# Shaping a nanobody to the surface of a RelE/StbE toxin

The surface this nanobody covers is made of a short strand near the target's N terminus and the helices beside it, where hydrophobic side chains lie among charged and polar ones. The target is a putative addiction module toxin of the RelE/StbE family from Magnetofaba australis.

Target sequence: MIVKWLDSAIADLAEIRTYIAQDNPDAASMVADRIVQITDHLKDYPNIGKTSQISNARELVIAGIPYKLVYRVTSNTVEILTVFHTSRKPNP

Starting nanobody: QVQLVESGGGSVQAGGSLRLSCAASGSFLMILIEGWYRQAPGKQRELVAAILFGGSTEYADFVKGRFTISRDNAKNTVYLQMNSLKPEDTAVYYCKALVIVSGGGGVQEDYWGQGTQVTVSS

Here is the predicted structure of the unmutated complex.
Amino acid sequence: MIVKWLDSAIADLAEIRTYIAQDNPDAASMVADRIVQITDHLKDYPNIGKTSQISNARELVIAGIPYKLVYRVTSNTVEILTVFHTSRKPNP
Amino acid sequence: QVQLVESGGGSVQAGGSLRLSCAASGSFLMILIEGWYRQAPGKQRELVAAILFGGSTEYADFVKGRFTISRDNAKNTVYLQMNSLKPEDTAVYYCKALVIVSGGGGVQEDYWGQGTQVTVSS
């Protein structure tokens, strides 16, 4: 299994890092590291997220931080579709 | 391109200490340096120490409190402090990272450093 990030998800991660880093650069790094680490775990446990309203996608609330991951599993790929704050709606 | 650079290896007498460093260079969109592995001649590469999600640390049983992994987030550098070194710690030490390179199509890849030799004399 490989992990592939859509361009929108890379942009989401960068936006999250920038937003948090304005007030707390160490927290920004910790949040980003946690998001990346959980995506690597999805290679071994691709079905731990619940089914999403987005067709063929799953959602995973990331323990310890207020962020949610939306991803899709194909035959050999975990595709990271978006990352967003749990109090916000996902982008269309 | 992206390279992981280990430093701080060398030769030391048993009971001595070394501090290894792993830093990334090159052009990347994302990098997470996960930890350290080692490989002695004729043996398989084995985990030494890792930083897990949530910031907790994991050590192989053979470490027995002698090594400490740490991270400097400002420098994006991971360290391995090795104390009370033994001849059986002799190996090439590698760092491992997860990387998304610029222009790589968004693929998250495993990257390894070239390794740094640690030699412990009795």

Every structure and outcome here is a computed prediction, untested by experiment. Numbering is sequential along each chain, with no antibody scheme, and residues belong to the binder unless marked as the target's.

At the start, the binder's CDR3 loop pairs with the strand at target V3 and W5, while CDR1 and CDR2 rest mainly on the helix carrying target D33, V36 and Q37. Each trial alters the current lead, the best design so far.

## Trial 1: S102R/G106L

Does S102R/G106L make the nanobody a weaker binder?

Prediction: Yes, weaker. In CDR3, S102 has no lasting contact, while G106 forms a backbone hydrogen bond with target W5. Both changes add bulk, but the variant cannot be placed reliably and neither can be singled out. The starting design stays.

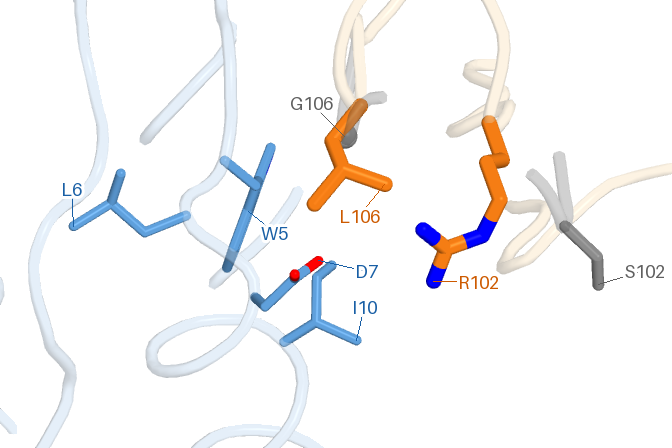
G106L and S102R are shown with target W5, D7 and I10, with old side chains gray, new ones orange and target residues blue. The close-ups each come from a single predicted structure, whose polar contacts are dashed; a bond that most other predictions lack is treated as absent in the text.

## Trial 2: F53R/G105S

Would F53R/G105S bind better or worse than the current lead?

Prediction: Worse. F53 in CDR2 lies against target R34, Q37 and H41, while G105 in CDR3 grazes the strand. An arginine near target R34 might be repelled, though no dependable structure confirms this. Both changes are dropped.

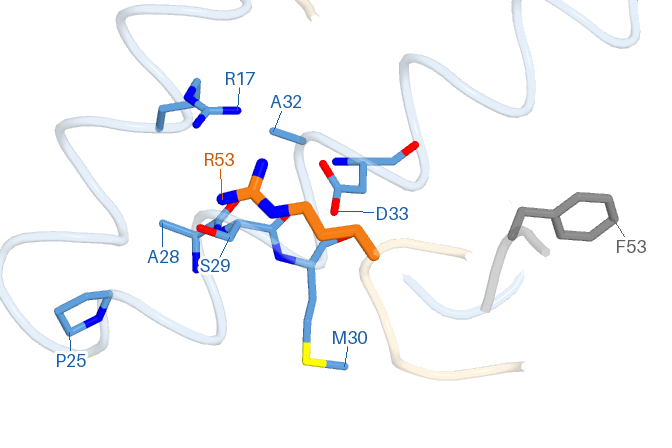
F53R is laid onto the earlier pose, with target R17, S29, M30 and D33.

## Trial 3: M30I/F53W

Is M30I/F53W neutral as far as binding goes?

Prediction: Yes, about neutral. In CDR1, I30 keeps methionine's contact with target V36 and adds target W5 and L13. W53 sits much as phenylalanine does, trading target H41 for I38. The added contacts bring no clear gain, so the current lead stands.

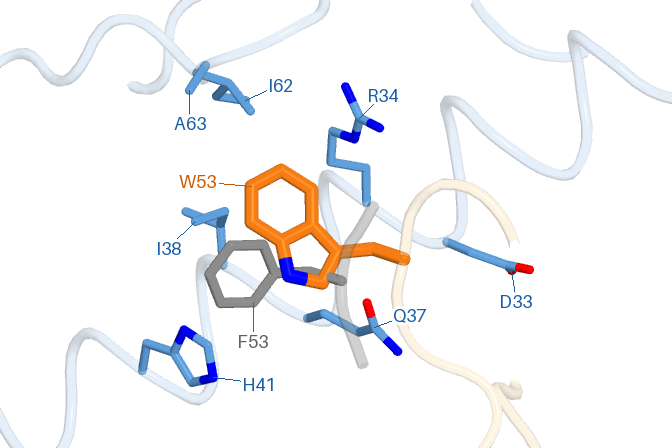
F53W appears with target R34, Q37, I38 and H41.

## Trial 4: Q108V

Does the Q108V variant hold the target more tightly?

Prediction: Seemingly not; its grip loosens. Q108 in CDR3 pairs its backbone with target V3 and hydrogen-bonds to target W5 and T39. The variant has no trustworthy placement, but short, branched valine probably cannot reach across this patch. Glutamine stays.

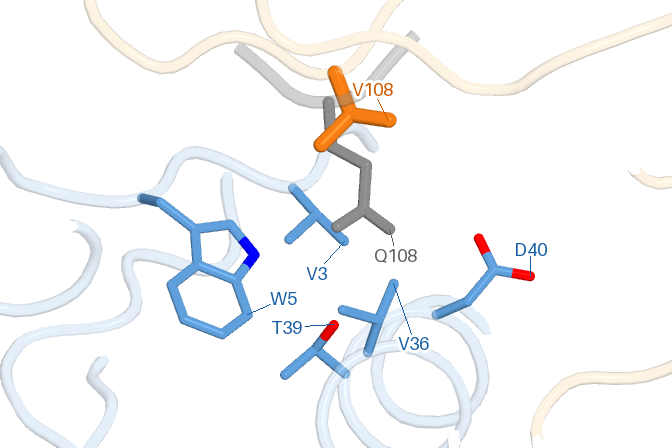
Q108V is drawn with target V3, W5, T39 and D40.

## Trial 5: G106L/V107T

Does G106L/V107T weaken binding?

Prediction: Yes, it does. G106 bonds to the backbone of target W5, and neighbouring V107 brushes target V3 and K4. Threonine puts a hydroxyl in place of a methyl group beside the strand. With the complex uncertain, the cause remains open, and the pair is discarded.

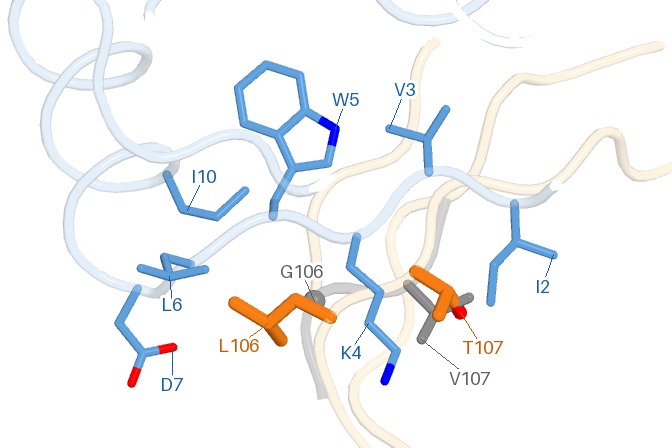
G106L and V107T are shown with target V3, K4, W5 and I10.

## Trial 6: S56T

Would S56T bind better or worse than the current lead?

Prediction: Neither; about the same. In this pose, neither serine nor threonine at this CDR2 position steadily touches the target, which may explain the tolerance. F53 loses its contact with target H41 at no evident cost. Serine is retained.

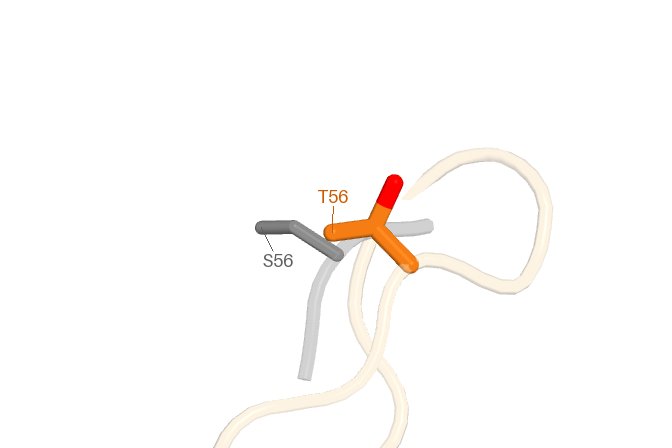
S56T is shown with no target residue near enough to draw.

## Trial 7: F53W/Q108M

Is F53W/Q108M a neutral change for binding?

Prediction: No, it is beneficial. W53 keeps the packing and backbone hydrogen bond to target Q37 but leaves target R34 and H41. M108 preserves the pairing with target V3 and exchanges glutamine's other hydrogen bonds for packing against target T39 and D40.

Methionine's long, flexible chain plausibly suits this patch, although the changes are not tested separately. The pair becomes the current lead.

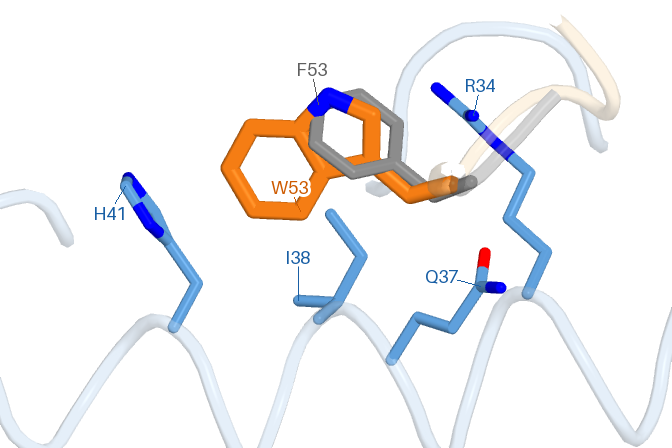
F53W is drawn with target R34, Q37, I38 and H41.

## Trial 8: I51L/I100W

Does the I51L/I100W variant hold on more tightly?

Prediction: Seemingly not; its grip loosens sharply. I51 in CDR2 only skims target Q37, whereas I100 in CDR3 rests on target W5. A bulky tryptophan could crowd that spot, but no convincing complex emerges to show it. Neither change is kept.

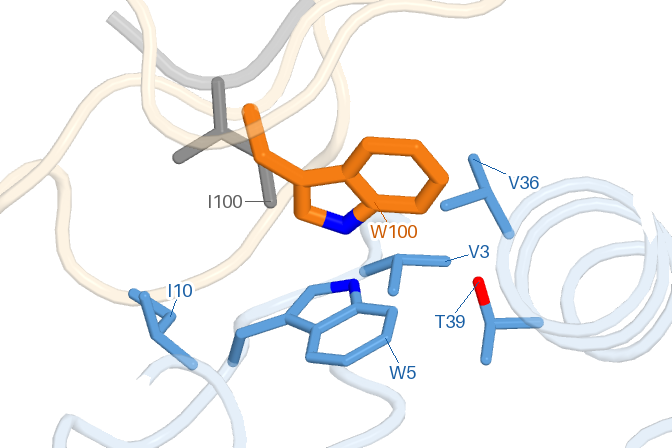
I100W is laid onto the earlier pose, with target V3, W5, I10 and V36.

## Trial 9: E34T/L52Y

Does E34T/L52Y make the nanobody a weaker binder?

Prediction: No, a far stronger one. E34 in CDR1 holds a negative charge near target D40, while uncharged T34 makes no steady contact. In CDR2, L52 hardly reaches target Q37, but Y52 lies across target D33, V36 and Q37.

The binder also shifts. I33 now meets target V36, and W53 reaches target L13 and R17. M30 leaves target V36, L32 leaves target D33, and framework R71 loses its salt bridge to that aspartate. Reduced repulsion and a broad aromatic contact may both contribute. This variant becomes the current lead.

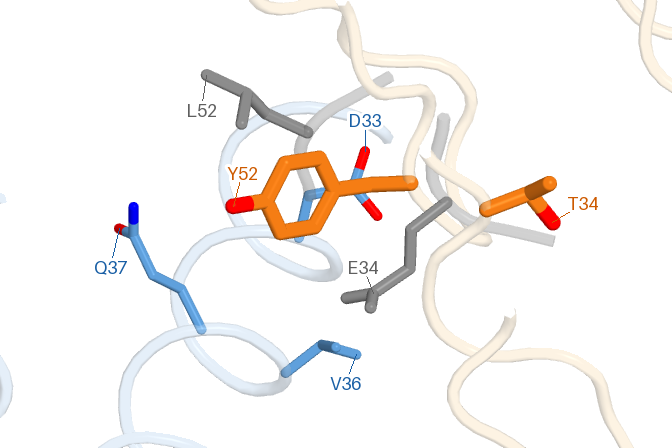
L52Y and E34T are shown with target D33, V36 and Q37, the old binder laid onto the new pose.

## Trial 10: L98W

Would L98W bind better or worse than the current lead?

Prediction: Far worse. L98 in CDR3 sits against target D40. The variant finds no reliable position, and a likely reason is that tryptophan's rigid double ring overfills a space that fits leucine. L98 stays.

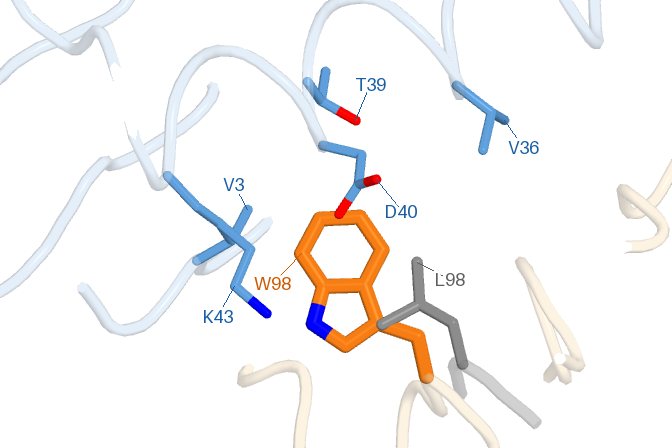
L98W appears with target V36, T39, D40 and K43.

## Trial 11: Y52A/I100K

Is Y52A/I100K neutral for binding?

Prediction: No, it is highly detrimental. Y52 covers target D33, V36 and Q37, and I100 touches target W5 and I10. The variant docks differently, with A52 on target I48 and K100 against the like-charged target R34. Removing a ring and putting charge on a hydrophobic patch probably undermine the earlier pose. The current lead stands.

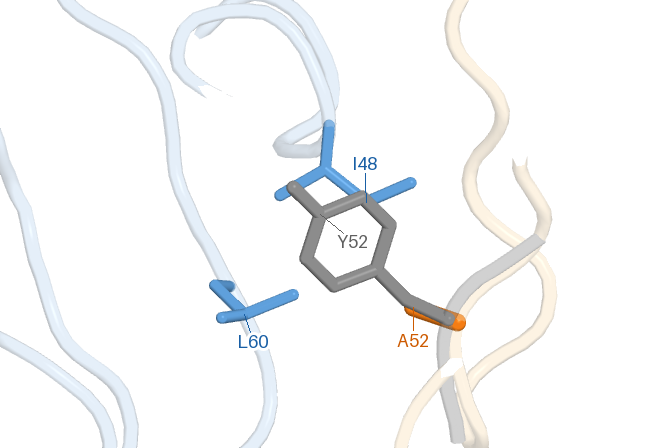
Y52A is shown with target I48 and L60, the old binder laid onto the new pose.

## Trial 12: Y52R/G55Y

Does the Y52R/G55Y variant grip the target more tightly?

Prediction: Seemingly not; its grip is much looser. In CDR2, Y52 lies on the helix and the G55 backbone hydrogen-bonds to target D33. Arginine may replace the ring poorly, and tyrosine may not fit where glycine does. No well-defined complex distinguishes these possibilities, and both changes are dropped.

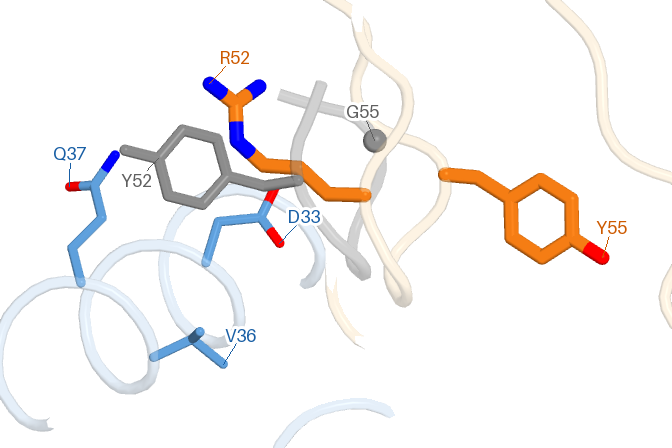
Y52R and G55Y are drawn with target D33, V36 and Q37.

## Trial 13: M30V/Y52K

Does M30V/Y52K weaken binding?

Prediction: Yes, greatly. M30 only brushes target I10 and L13, so losing the Y52 ring is the likelier cause, though the variant's placement is uncertain. As with arginine, a positive charge that might complement target D33 does not rescue the pair. The current lead is unchanged.

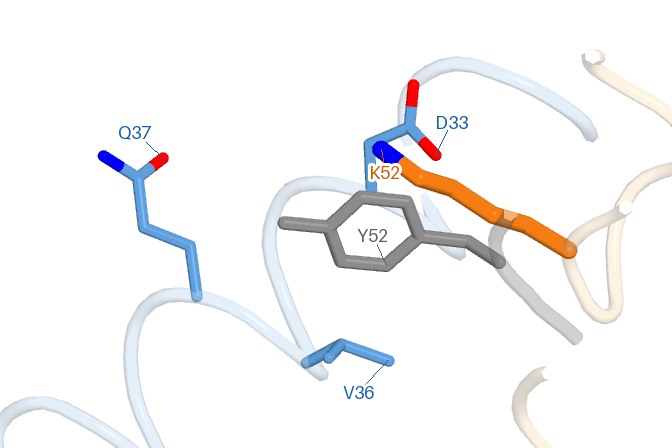
Y52K appears with target D33, V36 and Q37.

## Trial 14: G106L

Would G106L alone bind better or worse than the current lead?

Prediction: Better. L106 keeps the backbone hydrogen bond to target W5 and adds packing against target W5, D7 and I10, apparently covering surface that glycine leaves bare. Elsewhere, M30 settles on target I10, and backbone hydrogen bonds join W53 to target D33 and G104 to target K4.

G106L joins the current lead. Its poorer showing in trials 1 and 5 may reflect the accompanying changes or the earlier pose.

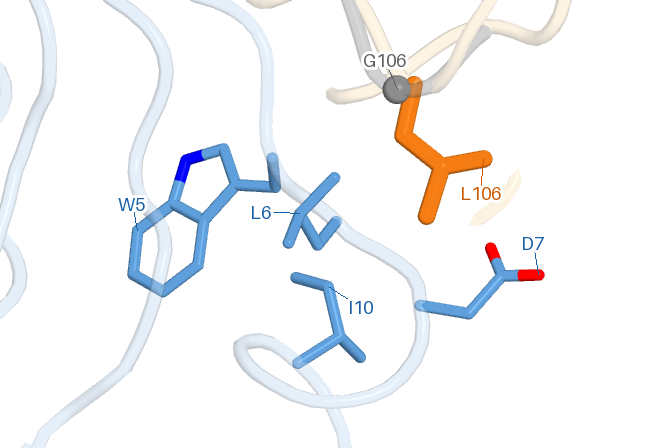
G106L is shown with target W5, L6, D7 and I10.

## Trial 15: W53Y/M108Q

Is W53Y/M108Q neutral as far as binding goes?

Prediction: No, it is detrimental. Y53 retains tryptophan's contacts with target L13, R17, A32 and D33 and adds target V36. Q108 still pairs with target V3, but swaps packing on target W5, T39 and D40 for a hydrogen bond to that tryptophan. G104 loses its bond to target K4. The lost methionine packing may matter most, though it is not isolated. Neither change is kept.

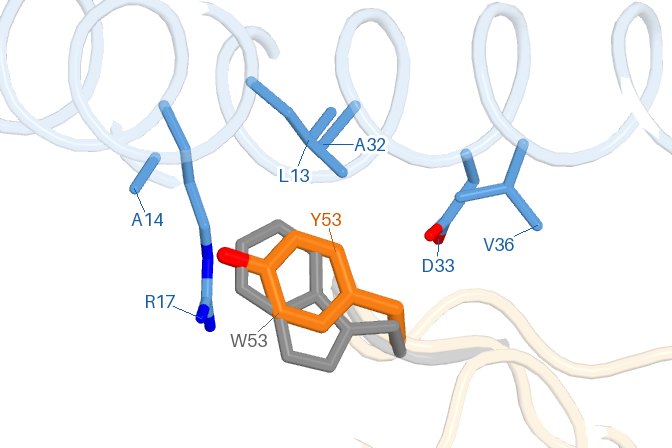
W53Y is drawn with target L13, R17, A32 and V36.

## Trial 16: I33Y/S56N

Does the I33Y/S56N variant hold on more tightly?

Prediction: Seemingly not; its grip weakens severely. I33 in CDR1 touches target V36, and S56, free in the starting pose, now nestles against target D33 and hydrogen-bonds to it. Larger side chains could crowd either site, but there is no dependable structure to check. The pair is discarded.

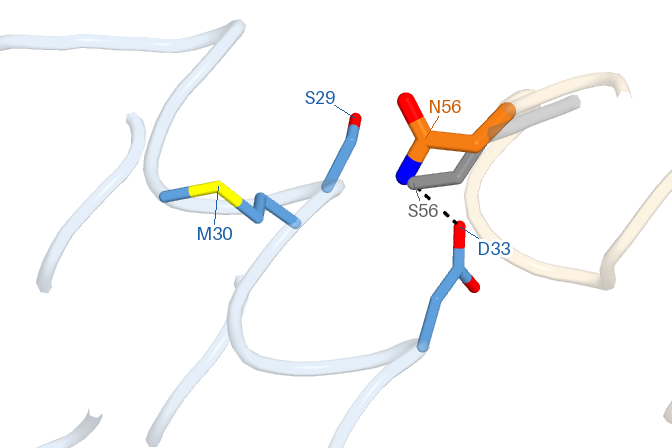
S56N appears with target S29, M30 and D33.

## Trial 17: L32I/Y52P

Does L32I/Y52P make the nanobody a weaker binder?

Prediction: Yes, far weaker. L32 in CDR1 contacts target V36, while Y52 rests on target D33 and Q37 and hydrogen-bonds to the latter. Proline removes the aromatic ring and hydroxyl and may distort CDR2. The variant cannot be positioned with confidence, and L32I may share the blame. Both are dropped.

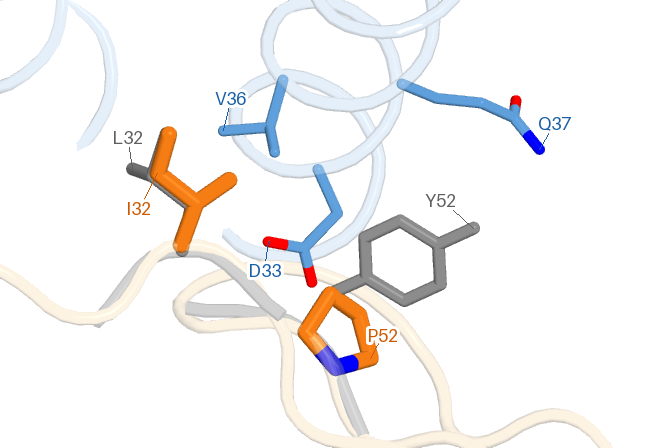
Y52P and L32I are laid onto the earlier pose, with target D33, V36 and Q37.

## Trial 18: I33L/L106F

Would I33L/L106F bind better or worse than the current lead?

Prediction: Far worse. F106 meets the same target residues as leucine, but L33 loses isoleucine's contact with target V36. M30 also leaves target I10, and the backbone bonds of W53 to target D33 and G104 to target K4 disappear. Either new shape might unsettle the wider interface. The current lead stays.

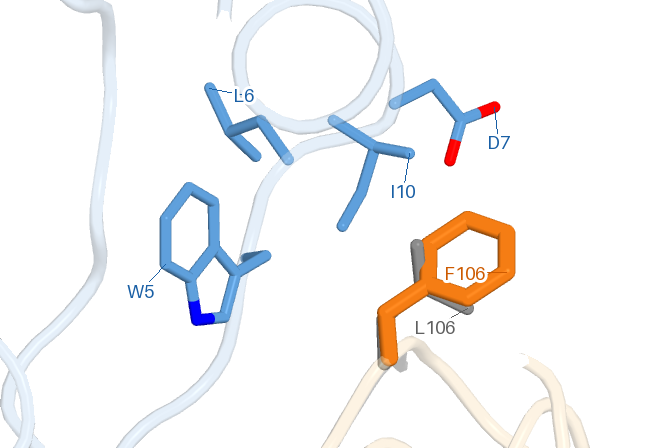
L106F is shown with target W5, L6, D7 and I10.

## Trial 19: M30I/M108Q

Is M30I/M108Q a neutral change for binding?

Prediction: No, it is strongly detrimental. I30 touches target I10 as methionine does. Q108 again gains a hydrogen bond to target W5 while giving up packing on target W5, T39 and D40, and W53 and G104 lose their backbone bonds to the target. Together with trial 15, this suggests a preference for M108, though the contacts do not clearly explain the larger drop. Neither change is kept.

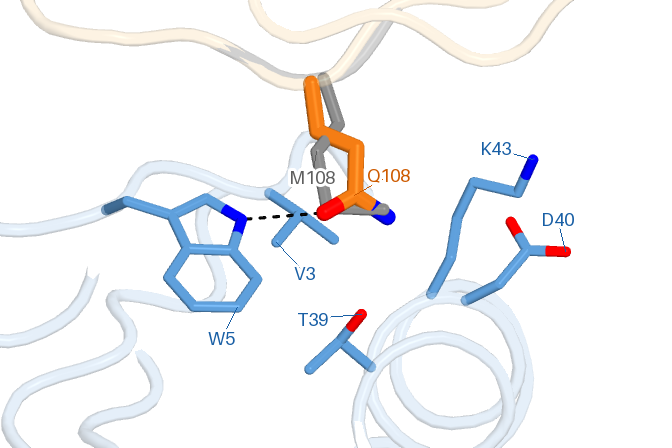
M108Q is drawn with target V3, W5, T39 and D40.

## The resulting design: E34T/L52Y/F53W/G106L/Q108M

The best design combines the changes from trials 7, 9 and 14. It is predicted to bind far better than the start, with moderate confidence in the modelled interface.

Final sequence: QVQLVESGGGSVQAGGSLRLSCAASGSFLMILITGWYRQAPGKQRELVAAIYWGGSTEYADFVKGRFTISRDNAKNTVYLQMNSLKPEDTAVYYCKALVIVSGGGLVMEDYWGQGTQVTVSS

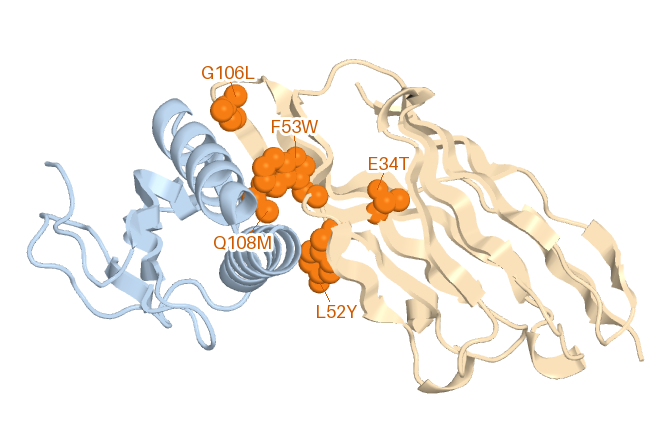
The whole final complex shows the target in pale blue and the binder in pale orange, with side chains that differ from the start as orange spheres.

## What this target wants from a binder

Along the strand, the predictions favor backbone pairing reinforced by hydrophobic side chains. L106 pairs with target W5 and reaches target I10, while the long M108 pairs with target V3 and extends to target T39 and D40. Nearby, medium-sized aliphatic residues appear to suit positions 98 and 100.

On the helices, they favor aromatics in CDR2: Y52 against target D33 and Q37, and W53 against target L13, R17 and A32. The small G54, G55 and S56 supply hydrogen bonds to target D33, while L32 and I33 cover target V36. An uncharged residue at 34 probably avoids repulsion from target D40, and D110 forms a salt bridge with target K43.

The predictions argue most directly against tryptophan at 98 and valine at 108. Paired changes also caution against replacing Y52, restoring glutamine at 108, altering I33, enlarging G55 or S56, or putting bulk or charge at 100. Those warnings are less certain because, as G106L shows, a change from a losing pair can still help in another setting.